The target was a BlaI/MecI/CopY family transcriptional regulator from Archaeoglobus.

Target sequence: MVKRRRVEIGEDISLFSPLEKRIMEYLWENPGSGVSEISNEIKAPLSSVAVTVDRLSESGYLEKKKERKGDRMRFVYYPTVSKTEAERKALEKILDALMEKFGDLVVDYFQRRSENGRR

Starting antibody Fv, numbered sequentially along each chain: VH: EVQLLQSGAELVRPGALVKLSCKASGFTITDYLIHWVKQRPEQGLEWFGWINSSVRLTIYDPKFQGKASITADTSSNTAYLQLSSLTSEDTAVYYCAGKRTGPWGLAYWGQGTSVTVSS VL: DVLMTQTPLSLPVSLGDQASISCRSSQSLVDGNGNNYLEWYLQKPGQSPKLLIYKASNRYSGVPDRFSGSGSGTDFTLKISRVEAEDLGVYYCFQTLSSTDTFGGGTKLEIK

Folding the sequences together gives this model.
Amino acid sequence: MVKRRRVEIGEDISLFSPLEKRIMEYLWENPGSGVSEISNEIKAPLSSVAVTVDRLSESGYLEKKKERKGDRMRFVYYPTVSKTEAERKALEKILDALMEKFGDLVVDYFQRRSENGRR
Amino acid sequence: EVQLLQSGAELVRPGALVKLSCKASGFTITDYLIHWVKQRPEQGLEWFGWINSSVRLTIYDPKFQGKASITADTSSNTAYLQLSSLTSEDTAVYYCAGKRTGPWGLAYWGQGTSVTVSS
Amino acid sequence: DVLMTQTPLSLPVSLGDQASISCRSSQSLVDGNGNNYLEWYLQKPGQSPKLLIYKASNRYSGVPDRFSGSGSGTDFTLKISRVEAEDLGVYYCFQTLSSTDTFGGGTKLEIK
Repeated sequence: MVKRRRVEIGEDISLFSPLEKRIMEYLWENPGSGVSEISNEIKAPLSSVAVTVDRLSESGYLEKKKERKGDRMRFVYYPTVSKTEAERKALEKILDALMEKFGDLVVDYFQRRSENGRR
Repeated sequence: EVQLLQSGAELVRPGALVKLSCKASGFTITDYLIHWVKQRPEQGLEWFGWINSSVRLTIYDPKFQGKASITADTSSNTAYLQLSSLTSEDTAVYYCAGKRTGPWGLAYWGQGTSVTVSS
Repeated sequence: DVLMTQTPLSLPVSLGDQASISCRSSQSLVDGNGNNYLEWYLQKPGQSPKLLIYKASNRYSGVPDRFSGSGSGTDFTLKISRVEAEDLGVYYCFQTLSSTDTFGGGTKLEIK
């Protein structure tokens, strides 16, 4: 459930959706977990977890593998980045998008802040 | 420029231990899975395993567990392959390769390190 | 282990010919979203392997459009529409879905 924001400028720049965050936090502690384990432990709908782990895998935050469990095959997921590095990766995507659209202005903005910070 | 630079050729005796290095430049190894691949003379490619240095997770082909040890040093941006109890069957070229996180394959390959095991 | 079987082992061609290389896996490489965890590589003599195709059909950046990958599940094909001298070498398929990644045995593309 996504809460509507009232801040005129993005006050909460979230790098993950609430469900993505819960999934990533579980997998950092429990790498190689399947959708059923994740769904049960974080108490989220199985289908929502399934879609979200696949999206995270396609975005490069999880590595998807197929393993045998008893007589059956199942998909399991391994985090590919730490929490800190996931934040950096997502921040880099935001900065790249800003550079692509506003190039020189973004460079000027950070240069001014860097120079002021030194002084 | 992105590259993986591997350590130089090794001539070693049976039963010895060797540690091969794979230094990344132009990118940070915490953003990639680093794979190790063996190729015996005039033979095909054999996958050994990969390391994710961001989350310190290593996956091996079970056939090479005990023979191979894959590690990384994030401060030097270098991955390592250690081979123990060398025999003539370990005479090969050993490649490291980088899989960028996300839907990409092994886009970056080192030049290979030749290991010759002779009595 | 997932067994990856390539055919033919050797494929002699003339320059300008079409070439077709087959890769069969002992287990399905497709997931519920239709993604195939199958890659193609070319290794020229004395060189490191180079990525050509990922996810069965996606050409890696800089790979000529005469290369195309197709197939799903257990059967995959790499086609070269007009072979050039720079295409000669050994082609490998590679699966990344199993807990152990696996190369095929290779197909040598060579001049008749």

All structures and effects described here were predicted by a model, and none was measured.

The heavy W50E/N52L mutant showed a large loss in predicted binding relative to the parent sequence. Heavy N52 had rested against target T80 and hydrogen-bonded to its backbone, while heavy W50 had grazed target K65. Leucine cannot supply that bond, a plausible cost, but the mutant could not be placed reliably on the target and neither mutation was tested alone.

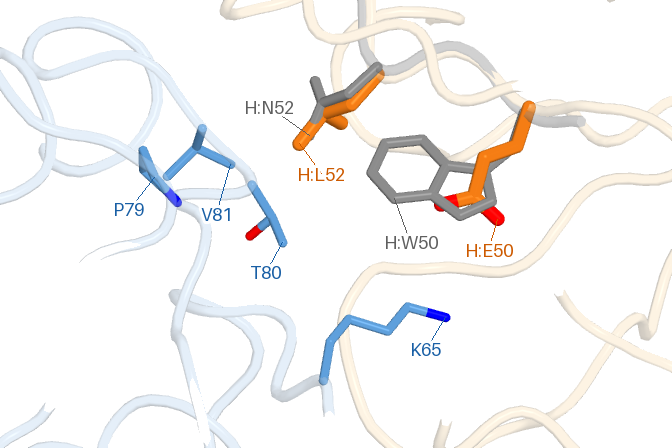
Heavy W50E/N52L is laid onto the parent pose near target K65, P79, T80 and V81, with old side chains gray, new ones orange and target residues blue. The close-ups each come from a single predicted structure, whose polar contacts are dashed; the text follows the consensus of the predictions, so the two can differ.

Light L97I left modelled binding about level, and the parent sequence was retained. Both isomers lay against target K66 and F75 and made the same main-chain hydrogen bond with K66, so the site appeared indifferent to where the side chain branched.

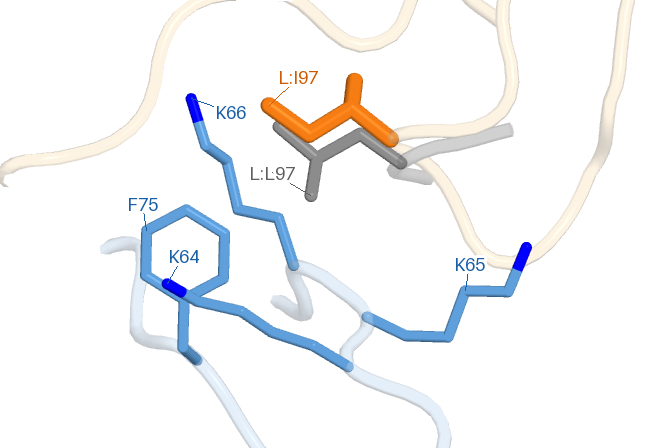
Light L97I is shown with target K64, K65, K66 and F75.

With light S28A/S98D, the target was predicted to find an essentially unchanged partner, and neither mutation was kept. Light residue 98 gave up its backbone hydrogen bond to target K65, while the backbones of light A28 and S99 gained bonds to target K66. These exchanges may have cancelled out. The new aspartate formed no salt bridge with either lysine.

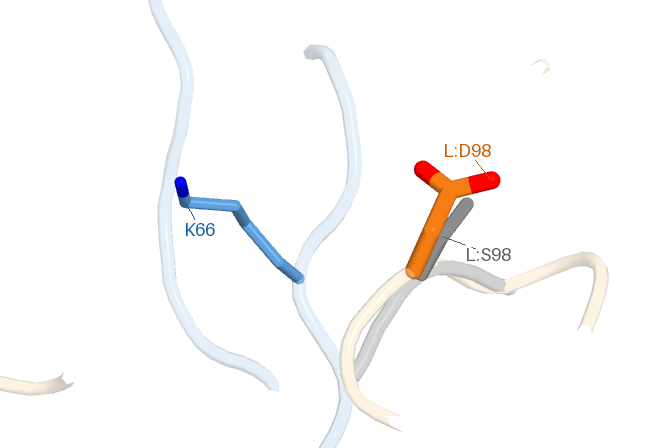
Light S98D is shown beside target K66.

For light D31G/N35S, the computed result was a large loss of binding, with no dependable placement on the target. Light D31 had formed a salt bridge with target K64 and lain against K64 and F75, and light N35 had hydrogen-bonded to target E58. Glycine removed the charge, and serine may have been too short to reach the glutamate.

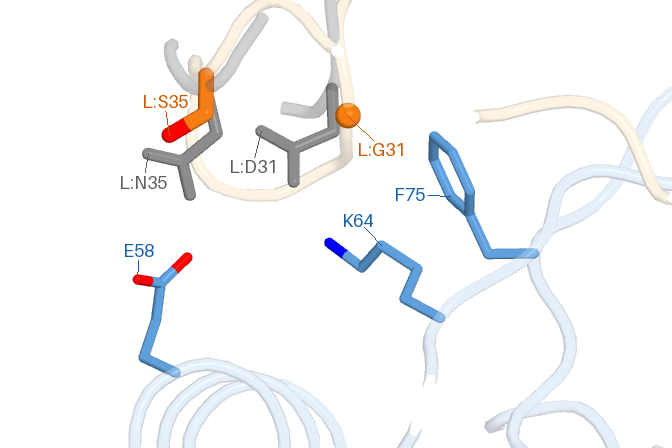
Light D31G/N35S is shown with target E58, K64 and F75.

Light L97F/D101S sent predicted binding far below that of the parent sequence. Serine could not replace the salt bridge from light D101 to target K65, and a rigid ring may have fitted poorly where leucine and isoleucine had met target K66 and F75. The mutant's bound structure was too uncertain to separate these explanations.

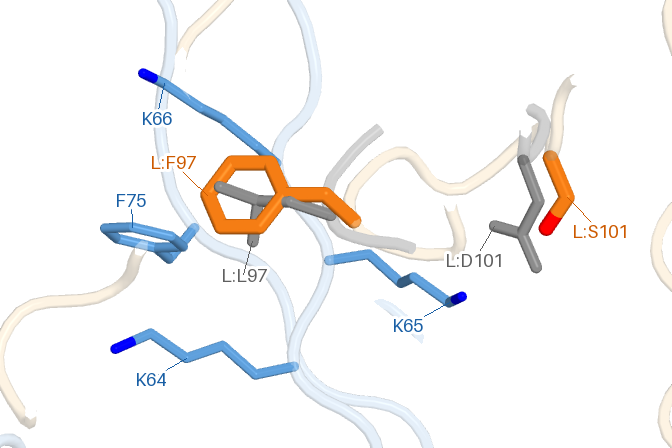
Light L97F/D101S is shown with target K64, K65, K66 and F75.

Heavy L33F/N52Y was expected to make a much looser partner, and no clear binding mode emerged. Heavy L33 had rested on target E63, and heavy N52 had bonded to the backbone of target T80. Aromatic rings in place of these smaller side chains may have crowded the interface.

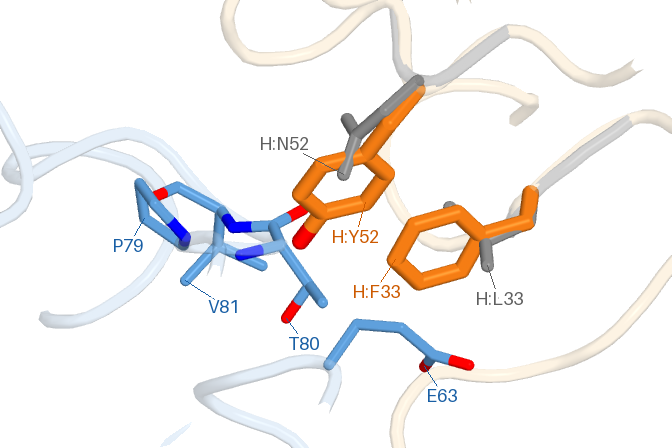
Heavy L33F/N52Y is laid onto the parent pose near target E63, P79, T80 and V81.

When heavy N52L/P103T was examined, the prediction was a large loss of binding and an unresolved complex. Heavy P103 had only brushed target E58, whereas heavy N52 had held the backbone of target T80. All three mutants lacking this asparagine fared badly, which suggested that it mattered in this pose, although each carried a second mutation.

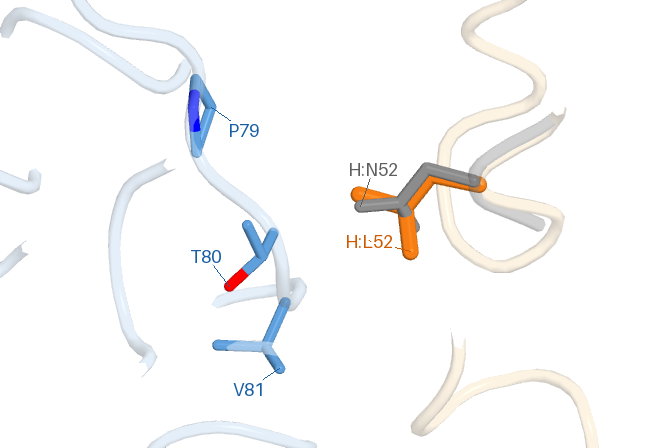
Heavy N52L is laid onto the parent pose near target P79, T80 and V81.

Heavy K99I raised predicted binding greatly, and the mutant became the parent sequence. The lysine had formed a salt bridge with target E63, whereas isoleucine made no lasting target contact, and the antibody shifted. Heavy D31 gained a hydrogen bond to target S82 and contact with E85, and heavy W50 settled against target Y78. Heavy N52 let go of target T80, and heavy S54 lost its bond to the target S82 backbone. A salt bridge does not always repay the cost of stripping water from its charges, and removing this one may have allowed a better overall fit.

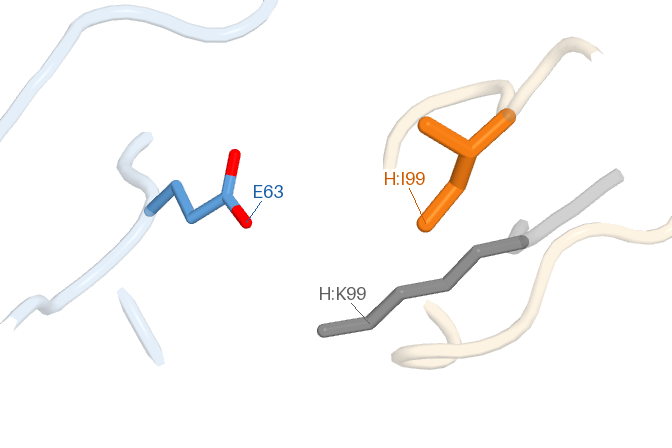
Heavy K99I is shown with target E63.

Built into this new parent sequence, heavy D31F with light L97Y gave a far weaker predicted partner whose position remained uncertain. Phenylalanine removed a negative charge near target E85, but also the group that hydrogen-bonded to target S82. Tyrosine, like the earlier phenylalanine at light 97, may have been too bulky beside target K66 and F75. Either mutation could have been responsible.

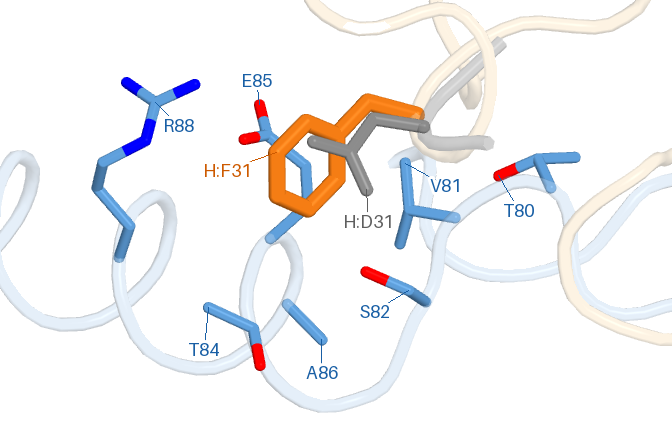
Heavy D31F is laid onto the parent pose among target residues including V81, S82, E85 and R88.

For heavy G102A with light S98L, the result was a gain in computed binding, and both mutations were carried forward. Heavy residue 102 lost a glancing contact with target G60, and light residue 98 lost its backbone bond to target K65, merely skimming K65 and K66. Neither change explained the gain directly. Heavy W104, however, acquired a hydrogen bond to the backbone of target S57, perhaps because alanine restricted the flexibility of their shared loop.

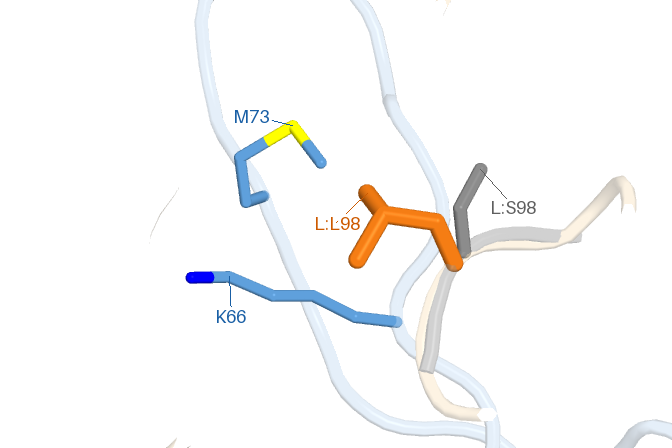
Light S98L is shown with target K66 and M73.

Heavy D31L lowered modelled binding sharply. In the parent sequence, the aspartate had by now made both side-chain and main-chain hydrogen bonds with target S82 and a salt bridge with target R88. Leucine kept only the contact with target E85, and neighbouring heavy Y32 lost its hold on target V81 and E85. Renewed contacts from heavy N52 and S54 did not compensate. The polar network was apparently worth more than relief from the like charge of E85.

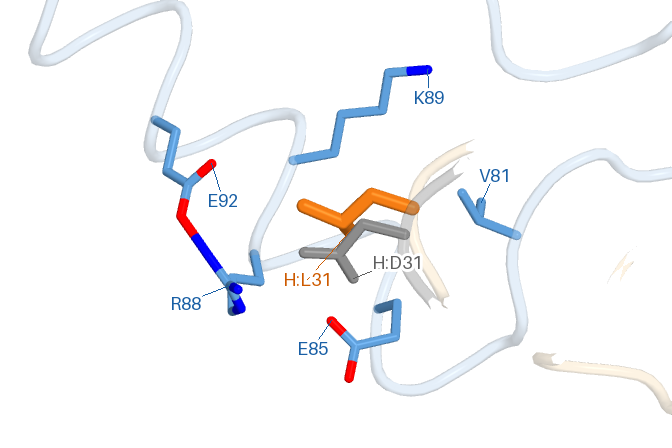
Heavy D31L is shown with the parent laid onto the mutant's pose, near target V81, E85, R88, K89 and E92.

With light N35D/L98F, the target was expected to find a looser partner, and the parent sequence stood. Light N35 had hydrogen-bonded to target E58, but aspartate made no stable contact, probably because the two acids repelled each other. Light F98 gained a backbone bond to target K65 and lay against K66 and M73. Elsewhere, heavy D31 and W104 lost their bonds to the target backbone, and light Y37 parted from target K64.

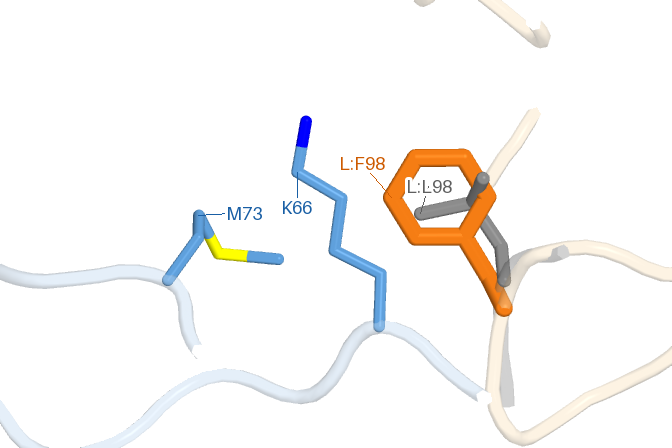
Light L98F is shown with target K66 and M73.

Examination of light D31W returned a large predicted loss of binding, with no trustworthy model of the complex. Tryptophan could not reproduce the aspartate's salt bridge with target K64. Since the earlier glycine-bearing mutant had also fared badly, loss of the charge was a simpler explanation than bulk alone.

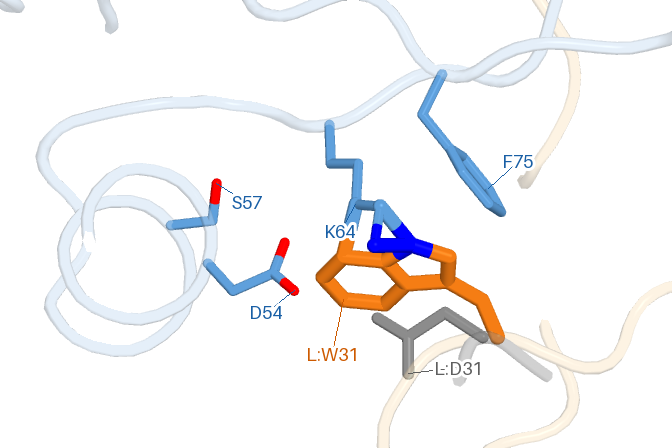
Light D31W is shown with target D54, S57, K64 and F75.

Heavy T30Y with light L98V moved predicted binding up, and both mutations were kept. Threonine had scarcely reached target S82, whereas the larger tyrosine lay against it. At light 98, faint contacts with target K65 and K66 gave way to faint ones with K66 and M73. The added tyrosine surface was a plausible source of the gain, but its contribution was not isolated.

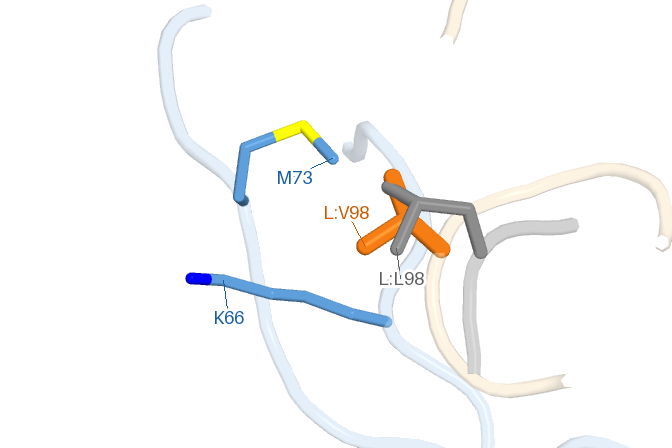
Light L98V is shown with target K66 and M73.

The best design carried heavy T30Y/K99I/G102A and light S98V. It was predicted to bind far better than the starting antibody, through a confidently modelled interface.

Final sequence: VH: EVQLLQSGAELVRPGALVKLSCKASGFTIYDYLIHWVKQRPEQGLEWFGWINSSVRLTIYDPKFQGKASITADTSSNTAYLQLSSLTSEDTAVYYCAGIRTAPWGLAYWGQGTSVTVSS VL: DVLMTQTPLSLPVSLGDQASISCRSSQSLVDGNGNNYLEWYLQKPGQSPKLLIYKASNRYSGVPDRFSGSGSGTDFTLKISRVEAEDLGVYYCFQTLVSTDTFGGGTKLEIK

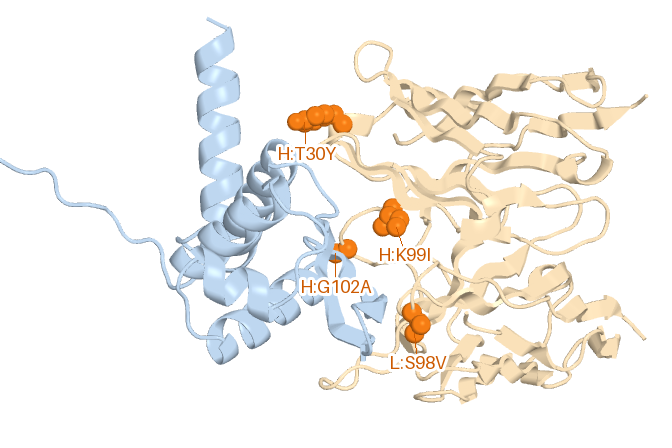
The final complex is shown with the target pale blue, the binder pale orange and the side chains that differ from the start as orange spheres.

On the light chain, the predictions favored aspartates at 31 and 101 facing target K64 and K65, neutral amides at 33 and 35 facing target D54 and E58, and leucine or isoleucine at 97 against target K66 and F75. On the heavy chain, they favored aspartate at 31, flanked by tyrosines, along target S82, E85 and R88. Heavy L33, W50, V55 and L57 supplied nonpolar contact with target T80, Y78, W28 and P31, and heavy N52 ended up bonded to the target P79 backbone. Isoleucine was strongly preferred to lysine at heavy 99, while heavy Y30, heavy A102 and light V98 were supported only in combinations.

The clearest change to avoid was a hydrophobic replacement of D31 on either chain. Paired mutations also argued, less directly, against an acid at light 35, an aromatic ring at light 97, and the loss of light D101 or heavy N52.